# Heme oxygenase (mycobilin-producing): redesigning a nanobody one candidate at a time

Our target is heme oxygenase (mycobilin-producing), a bacterial protein.

Target sequence: MIVVHTRLPIKEEFQEQFLKHLQKRSHDELSAMEGFEGISILKPLTVPHMLPNNTFVIETKWKDLESFLGYTRSEAFKKSHENLPPQEWFAGAASVEVFEA

Starting nanobody, with both chains numbered straight along the sequence shown: QVQLQESGGGLVQAGGSLRLSCKASGITSNIFYMTWYRQAPGKERELVALIFEGGSSATVDSVKGRFTISRDNVQNTVYLEMNNLKPEDTAVYYCNANQGGEGKDYWGQGTQVTVSS

In silico complex, binder last:
């Protein structure tokens, strides 16, 4: 199983608006993709005496790496990336990490 | 339109090393990730390695510890460092780039790697 983390750094003042933006989005098209196994939205938590955390993580799970790459080549992927939040909300560049589980 | 040019293939003895390069040109929007695939005679094209724009990367188990993918964002070039080469690594190696979504997937012409025993 492949786990993909899409890391989205969001300025503190926009984090609640960003969460609402994510919660409004349907993932029906994503759920229909071959090899899709799940999605979770991880909200950053600042814990006393730990480093500040401003990064949301969209965690998707896939049967294999080819299934994820197939999604990135799909119309579903294109549509999910058409209505991005304002750039001013972002505290830094988005990034992607891939894990084996 | 993105164009990909592979180089660095050739003939090498088992245990040897090669460095493949893939230079991207004609870039008008971000490249989400680049990959290396390979195809041996009579076999299907298979994934070898992947690198995202931000530098996060992965290799398949059959080459883990022997192959390393990296990128130079200034030159828009992706590399595949291949070490401890084996005869079963003999294939045409293809570079691929994806800009995200349908119709945004681009392929090079391939470069031959031949590993003799």
């Amino acid at each position: 199983m492949i786990v993909v983390h899409t890391r989205l750094p969001i300025k503190e003042e926009f984090q609640e608006q960003f969460l609402k933006h994510l919660q409004k989005r349907s993932h029906d098209e994503l759920s229909a993709m071959e090899g899709f196994e799940g999605i979770s939205i991880l909200k950053p938590l600042t814990v006393p005496h730990m480093l500040p955390n401003n990064t949301f993580v969209i965690e998707t799970k896939w049967k294999d790496l080819e299934s994820f790459l197939g999604y990135t080549r799909s119309e579903a992927f294109k549509k999910s990336h058409e209505n991005l939040p304002p750039q001013e909300w972002f505290a830094g560049a988005a990034s992607v990490e891939v894990f084996e589980a | 339109q993105v164009q990909l040019q592979e180089s660095g293939g050739g003939l090498v003895q088992a245990g040897g090393s090669l460095r493949l390069s893939c230079k991207a040109s004609g870039i008008t929007s971000n490249i989400f990730y680049m990959t290396w695939y390979r195809q041996a005679p009579g076999k299907e094209r298979e994934l070898v390695a992947l690198i995202f724009e931000g530098g996060s990367s992965a290799t398949v188990d059959s080459v883990k510890g022997r192959f390393t993918i990296s990128r130079d964002n200034v030159q828009n070039t992706v590399y595949l460092e291949m070490n401890n080469l084996k005869p079963e690594d003999t294939a045409v190696y293809y570079c691929n780039a994806n800009q995200g979504g349908e119709g945004k997937d681009y392929w090079g012409q391939g470069t031959q790697v031949t590993v003799s025993s």

Every structure and every change in binding I describe is computed by a model; none of it has been measured.

## G101R

The first candidate carries a single substitution in CDR3, G101R. In the starting template, Gly101 has no side chain to offer, but its backbone hydrogen-bonds with the backbone of the target's Thr72.

The interaction made by the G101R variant is predicted to gain strength over the running best, so Arg101 enters the template. The backbone hydrogen bond is gone, and the new side chain lies against the target's Phe77 and His81. The binder's Glu102 also no longer sits near the target's Glu75, a pairing of like charges. My inference is that a long side chain earns contact where glycine had none.

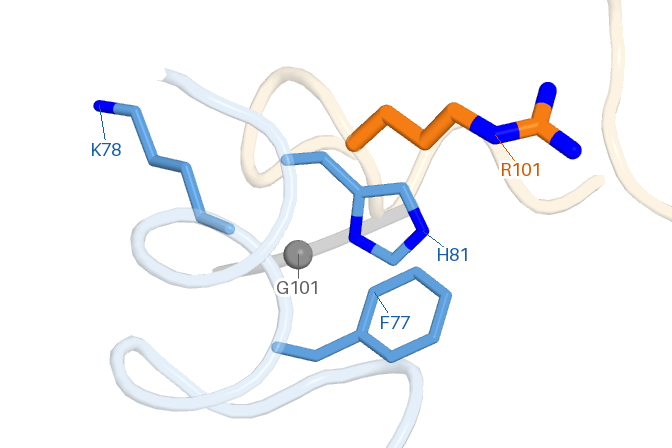
Close-up of G101R beside the target's Phe77, Lys78 and His81, with the old side chain in gray, the new one in orange and the target's residues in blue. Only one of the repeated predictions is pictured each time, with dashes for its possible hydrogen bonds; the description keeps to bonds found in a majority of the models.

## N98F and G103F

Next, two CDR3 substitutions arrive together: N98F and G103F. Asn98 only grazes the target's Thr72 and Arg73, and Gly103 just grazes Lys78.

Once N98F and G103F are introduced, the binder becomes a tighter one, by the model's prediction, and both are carried forward. Phe98 now packs against the target's Thr72, Arg73 and Phe77, while Phe103 covers Arg73, Ser74, Phe77 and Lys78. Elsewhere, the binder's Ser56 now hydrogen-bonds through its side chain to the backbone of the target's Val98 instead of Val96. The likely reason is that two large aromatic rings bury surface the smaller residues left open. We can't divide the credit between them.

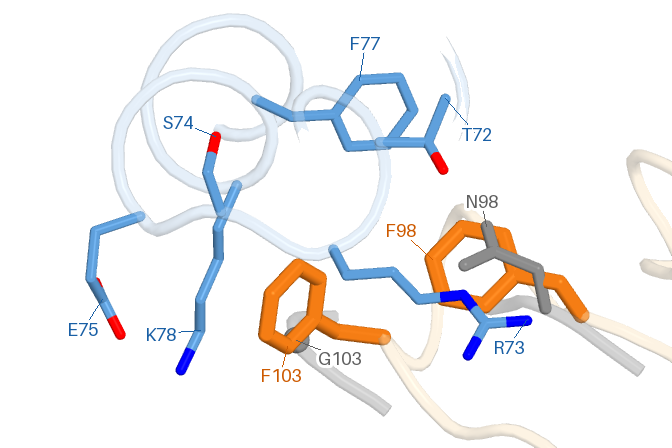
Close-up of N98F and G103F with the target's Thr72, Arg73, Ser74, Glu75, Phe77 and Lys78.

## N96W and F98Y

This candidate combines N96W and F98Y, again in CDR3. In the template, Asn96 hydrogen-bonds to the target's Arg73, and Phe98 packs on Thr72, Arg73 and Phe77.

I'd call N96W with F98Y a clear loser for binding the target, on the model's prediction, and the template stands. The model can't place this complex reliably, so there are no new contacts to read. Trp96 does give up asparagine's amide, which may cost the bond to Arg73, but that remains a guess.

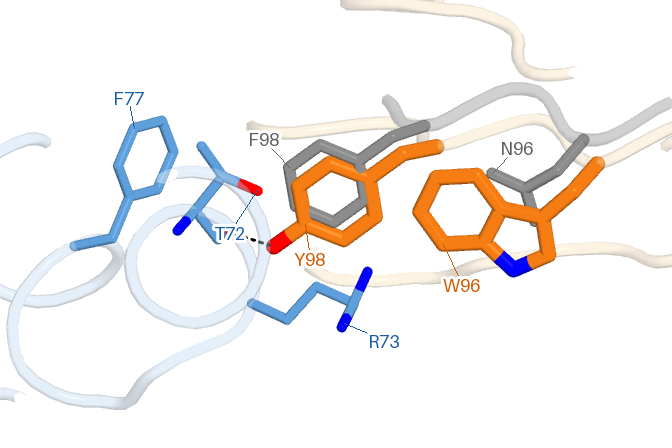
Close-up of N96W and F98Y with the target's Thr72, Arg73 and Phe77.

## F98Y and G100R

F98Y returns, this time with G100R. Phe98 has the aromatic packing we just met; Gly100 merely brushes the target's Phe77.

The interaction made by the F98Y and G100R variant is predicted to lose strength against the running best, so neither is kept. Tyr98 gains a side-chain hydrogen bond to the backbone of the target's Thr72 but loses its packing on Phe77. Arg100 still makes only marginal contact, and the binder's Phe103 lets go of Arg73 and Ser74. Perhaps the new hydrogen bond doesn't repay the lost aromatic packing.

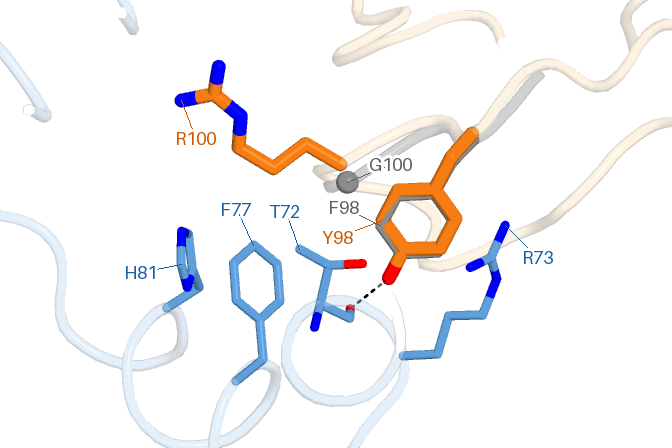
Close-up of F98Y and G100R with the target's Thr72, Arg73, Phe77 and His81.

## A58T

Now a lone substitution in CDR2: A58T. Ala58 is small and nonpolar, and it rests on the target's Leu65 and Val98.

Once A58T is introduced, the binder becomes a much weaker one in the model's prediction, and Ala58 stays. Thr58 keeps Leu65 but loses Val98. The binder's Ser56 also stops packing on Glu97, and its Asp105 stops packing on Arg73. I'd infer that a bulkier, more polar side chain sits less comfortably between two greasy residues.

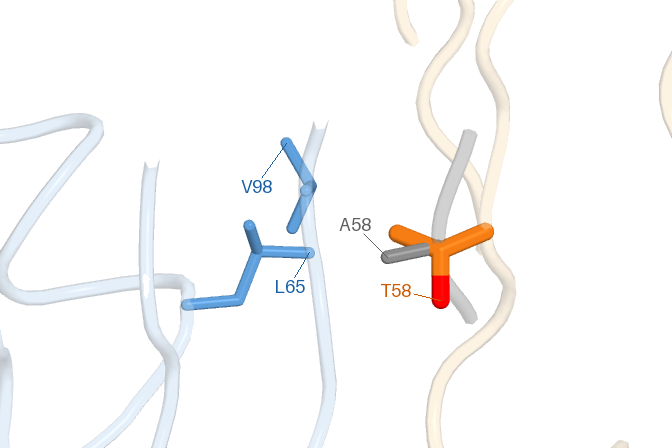
Close-up of A58T with the target's Leu65 and Val98.

## F32I, Y33L and F98W

Three substitutions come at once here: F32I and Y33L in CDR1, and F98W in CDR3. Phe32 packs on the target's Phe77 and Val96. Tyr33 packs on Leu69 and Thr72 and hydrogen-bonds to Thr72 and Arg73. Phe98 covers Thr72, Arg73 and Phe77.

I'd call F32I, Y33L and F98W together a heavy loser for binding the target, as predicted, and the template is unchanged. No dependable pose comes back, so the contacts can't explain the drop. Leucine certainly can't replace tyrosine's hydrogen bonds, but nothing here isolates that effect.

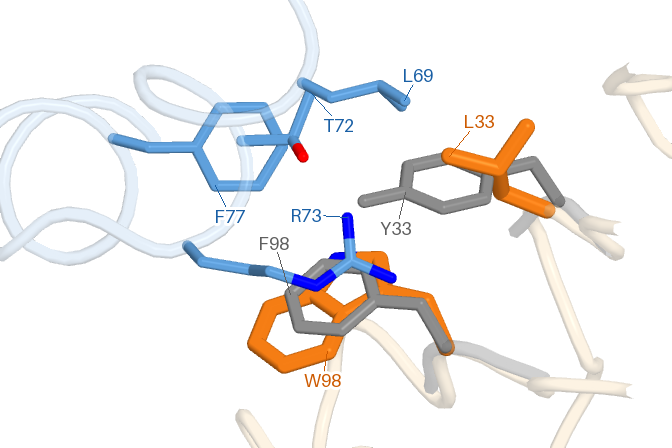
Close-up of Y33L and F98W with the target's Leu69, Thr72, Arg73 and Phe77.

## A58L and G100Y

Position 58 comes back as A58L, paired with G100Y. Ala58 touches the target's Leu65 and Val98, and Gly100 skims Phe77.

The interaction made by the A58L and G100Y variant is expected to lose strength against the running best, and we keep the template. Leu58 holds both of its contacts, and Tyr100 gains packing on the target's Phe77 and His81. Yet the binder's Phe98 loses Phe77, and its Phe103 loses Arg73. Bulky Tyr100 may be crowding its aromatic neighbors.

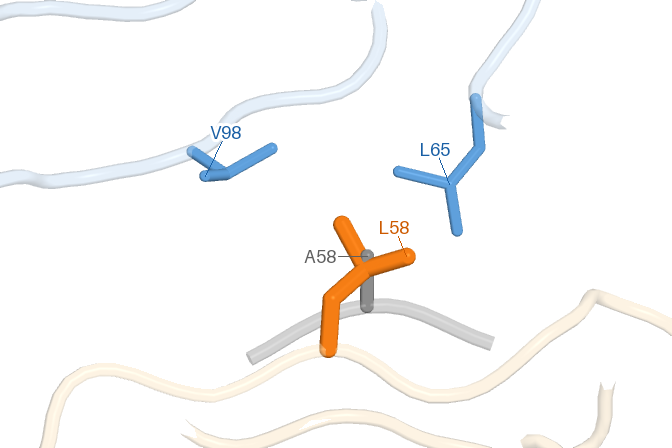
Close-up of A58L with the target's Leu65 and Val98.

## Y33W, S57V and A58L

A58L appears again, now with Y33W and S57V. Tyr33 contributes packing and hydrogen bonds at the target's Leu69, Thr72 and Arg73. Ser57 hardly reaches Val98, and Ala58 sits on Leu65 and Val98.

Once Y33W, S57V and A58L are introduced, the binder becomes a far weaker one, the model predicts, so all three are dropped. It gives no pose worth interpreting. Tryptophan is larger than tyrosine and may not fit, but the three changes can't be separated.

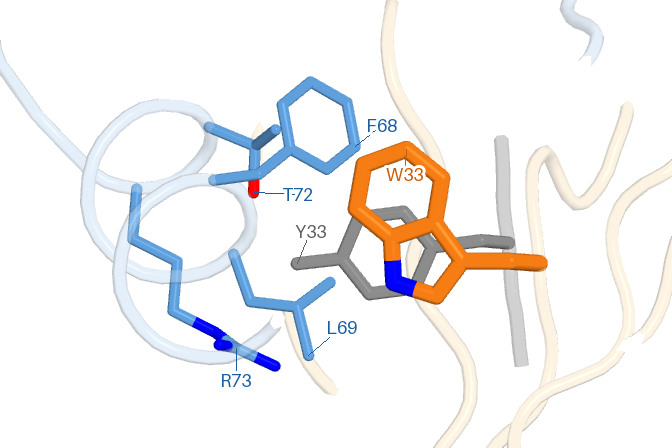
Close-up of Y33W with the target's Phe68, Leu69, Thr72 and Arg73.

## F98L

Here is a cleaner test: F98L alone. The template's Phe98 packs on the target's Thr72, Arg73 and Phe77.

I'd call F98L a serious loser for binding the target, going by the prediction, and Phe98 remains. Leu98 holds on to Thr72 only. The binder's Phe103 shifts too, picking up His81 while losing Arg73 and Ser74, and Ala58 loses Val98. The simplest inference is that leucine, though greasy, lacks the flat ring that spans Arg73 and Phe77.

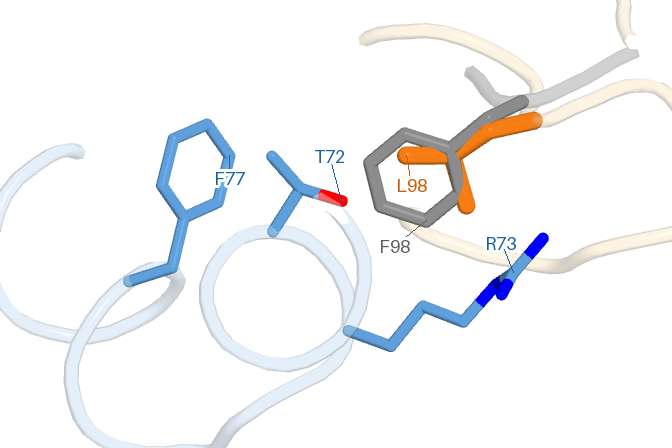
Close-up of F98L with the target's Thr72, Arg73 and Phe77.

## Y33G

Another single substitution: Y33G. Tyr33 packs on the target's Leu69 and Thr72 and hydrogen-bonds to Thr72 and Arg73.

The interaction made by the Y33G variant is predicted to lose a great deal of strength against the running best, and Tyr33 stays. Gly33 makes no lasting contact with the target. The binder's Phe32 recovers packing on Thr72, but Ala58 loses Val98 and Asp105 loses its packing on Arg73. Removing the whole side chain probably leaves a hole that Phe32 can't fill.

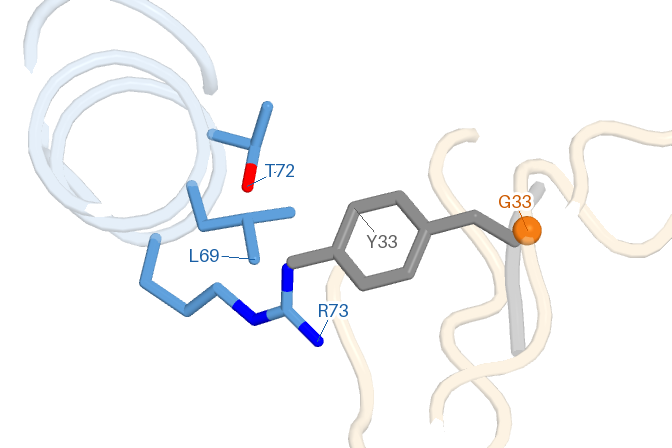
Close-up of Y33G with the target's Leu69, Thr72 and Arg73.

## F32G, T35L and A58N

This candidate brings F32G, T35L and A58N. Phe32 packs on the target's Phe77 and Val96, Thr35 just meets Leu69, and Ala58 rests on Leu65 and Val98.

Once F32G, T35L and A58N are introduced, the binder becomes a much weaker one by prediction, and the template holds. The modelled pose is too uncertain to assign contacts. Losing an aromatic ring at 32 and placing a polar amide at 58 are both plausible costs, with no way to rank them.

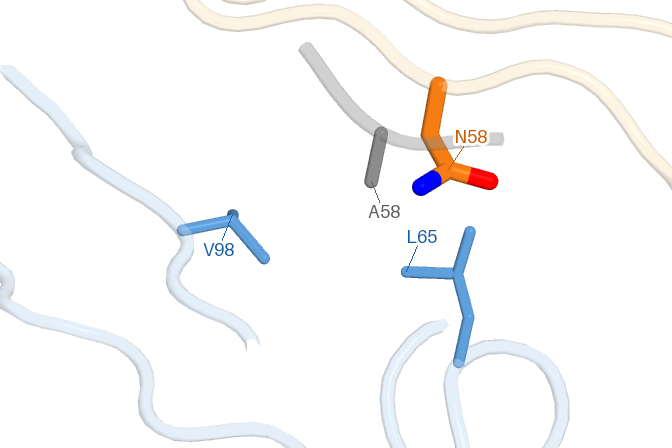
Close-up of A58N with the target's Leu65 and Val98.

## Y33F, S57Y and F103W

Next come Y33F, S57Y and F103W. Tyr33 offers its ring and its hydrogen bonds, Ser57 barely meets the target's Val98, and Phe103 packs across Arg73, Ser74, Phe77 and Lys78.

I'd call Y33F, S57Y and F103W together neutral for binding the target, as the model predicts it, so the template stays put. Phe33 packs on Leu69, Thr72 and Arg73 without the hydrogen bonds. Trp103 keeps Phe103's packing and adds a side-chain hydrogen bond to the backbone of the target's Thr72. Tyr57 adds little. Perhaps Trp103's new bond offsets what Phe33 gives up.

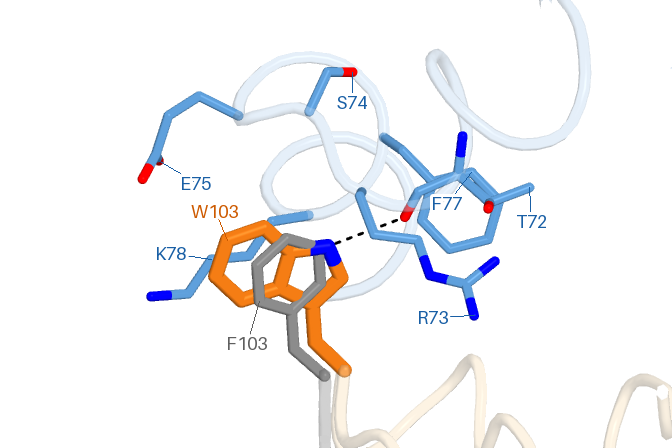
Close-up of F103W with the target's Thr72, Arg73, Ser74, Glu75, Phe77 and Lys78.

## F32S and S56F

F32S and S56F travel together. Phe32 packs on the target's Phe77 and Val96. Ser56 packs on Glu97 and hydrogen-bonds through its side chain to the backbone of Val98.

The interaction made by the F32S and S56F variant is predicted to lose much of its strength against the running best, and neither is adopted. There's no reliable pose to inspect. The swap puts a polar group where a ring sat and removes a hydrogen-bonding hydroxyl, so either change could hurt.

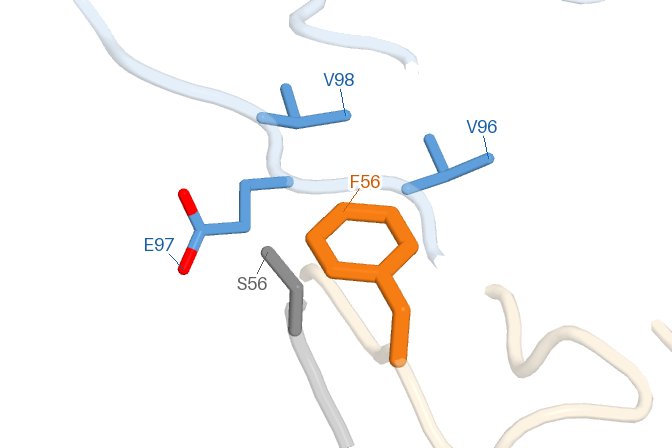
Close-up of S56F with the target's Val96, Glu97 and Val98.

## Y33F, L50P and S56V

Y33F is back, with L50P and S56V. Tyr33 and Ser56 hold the contacts already described, and Leu50 packs on the target's Leu69.

Once Y33F, L50P and S56V are introduced, the binder becomes a far weaker one, on the model's account, and the template survives. The pose can't be trusted, so the cause stays open. Proline restricts the backbone, which makes L50P a reasonable suspect, but only a suspect.

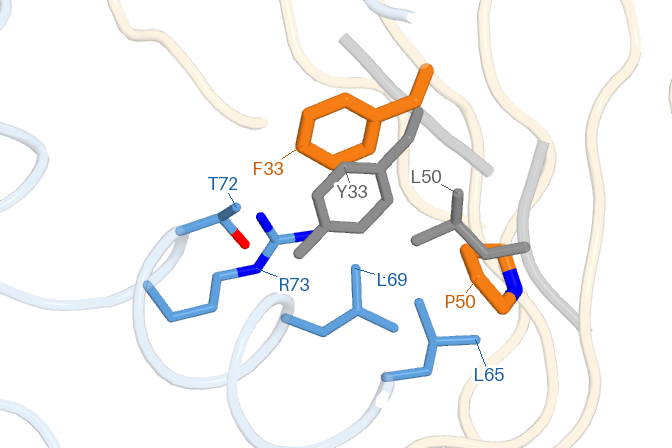
Close-up of Y33F and L50P with the target's Leu65, Leu69, Thr72 and Arg73.

## M34T, G54S and G100D

Now M34T, G54S and G100D. Neither Met34 nor Gly54 has a steady contact with the target, and Gly100 only brushes Phe77.

I'd call M34T, G54S and G100D together a winner for binding the target, by prediction, and all three join the template. Asp100 packs on the target's Phe77 and His81 and hydrogen-bonds to His81. Ser54 makes a side-chain hydrogen bond to the backbone of Val96. Thr34 still touches nothing. The added polar contacts are the likely source of the gain, though their shares are unknown.

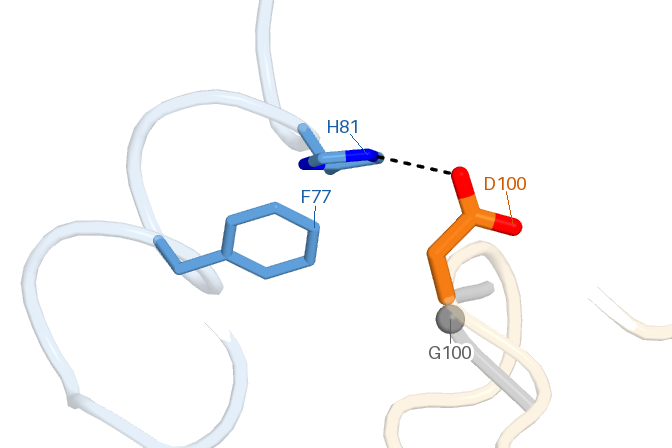
Close-up of G100D with the target's Phe77 and His81.

## F52I and F98S

On the new template we meet F52I and F98S. Phe52 packs on the target's Phe68, Val96 and Val98; Phe98 covers Thr72, Arg73 and Phe77.

The interaction made by the F52I and F98S variant is predicted to lose strength heavily against the running best, and both phenylalanines stay. The model settles on no credible pose. Two aromatic rings disappear together, which probably strips away packing at both sites.

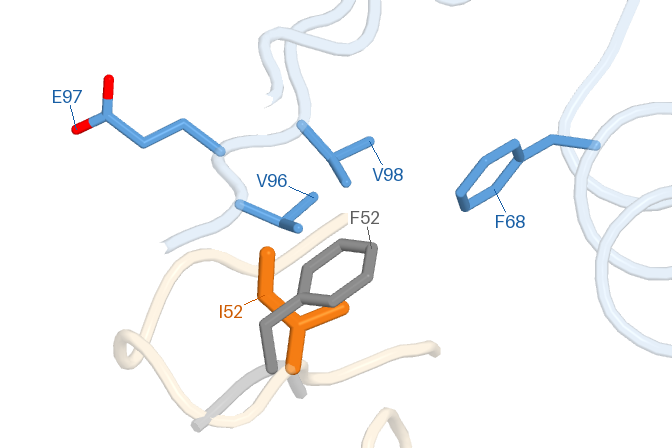
Close-up of F52I with the target's Phe68, Val96, Glu97 and Val98.

## S56Y, D100P and F103V

This one joins S56Y, D100P and F103V. Ser56 holds the target's Glu97 and the backbone of Val98, Asp100 engages Phe77 and His81, and Phe103 spreads over Arg73, Ser74, Phe77 and Lys78.

Once S56Y, D100P and F103V are introduced, the binder becomes a much weaker one in the prediction, and the template is untouched. Again the pose is unreliable. Proline can't supply aspartate's hydrogen bond to His81, and valine has no ring, but the blame can't be divided.

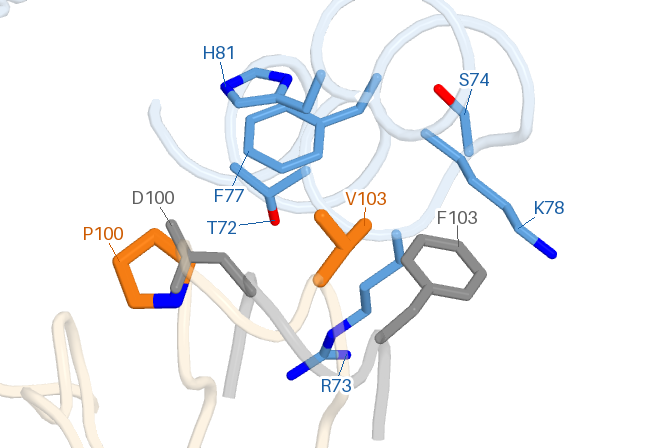
Close-up of D100P and F103V with the target's Thr72, Arg73, Ser74, Phe77, Lys78 and His81.

## L50V and N96G

Our last candidate pairs L50V with N96G. Leu50 packs on the target's Leu65 and Leu69, and Asn96 hydrogen-bonds to Arg73.

I'd call L50V with N96G a severe loser for binding the target, as modelled, and the template stays as it is. Val50 keeps both leucine contacts, but Gly96 loses touch with the target. The binder's Tyr33 and Phe98 also lose contacts with Arg73, and Ala58 loses Val98. Losing asparagine's side chain is the likelier problem, though the pair isn't separated.

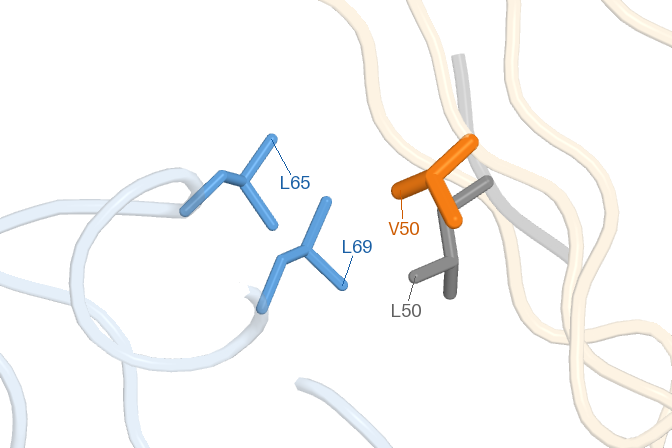
Close-up of L50V with the target's Leu65 and Leu69.

## The design we end with

The best design overall is the template after M34T, G54S and G100D, which also carries G101R, N98F and G103F. Its binding is predicted to be far stronger than the starting nanobody's.

Final nanobody sequence: QVQLQESGGGLVQAGGSLRLSCKASGITSNIFYTTWYRQAPGKERELVALIFESGSSATVDSVKGRFTISRDNVQNTVYLEMNNLKPEDTAVYYCNAFQDREFKDYWGQGTQVTVSS

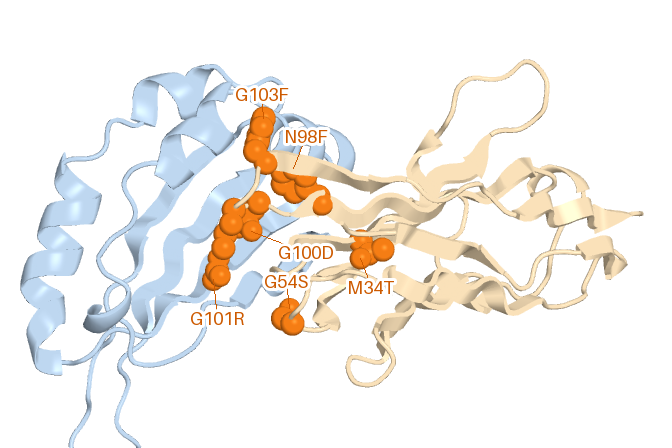
The whole final complex, target in pale blue and binder in pale orange, with the side chains that differ from the start as orange spheres.

## What this target wants from a binder

The predictions favor aromatic side chains around the target's Thr72, Arg73 and Phe77. Position 98 wants phenylalanine: leucine alone fails badly, and tyrosine, tryptophan and serine fail in company. Position 103 takes phenylalanine, with tryptophan tolerated in one combination. Position 33 wants a tyrosine; glycine is costly, while phenylalanine survives in one combination and fails in another.

Nearby, keep Asn96 for its bond to Arg73, and Asp105 for its salt bridge to the same residue. At 100, aspartate suits His81 in the winning combination, whereas arginine, tyrosine and proline all sit in losing ones. Arg101 is a gain on its own.

On the other side, the target's Leu65, Leu69, Val96 and Val98 favor a greasy surface with a few polar anchors. Keep Phe32, Leu50 and Phe52, whose replacements appear only in losing combinations. Keep Ala58 small and nonpolar: threonine alone is a large loss, and leucine and asparagine do no better in company. Ser54 and Ser56 offer hydrogen bonds to the target's backbone, and bulky or greasy swaps at 56 come only with losses. Lys64 forms a salt bridge with the target's Glu100, so its positive charge looks worth keeping.

What should you avoid? Stripping rings from the center, adding polarity at 58, and trading away the side chains that hold Arg73. Where substitutions came together, treat these lessons as leads to test one at a time.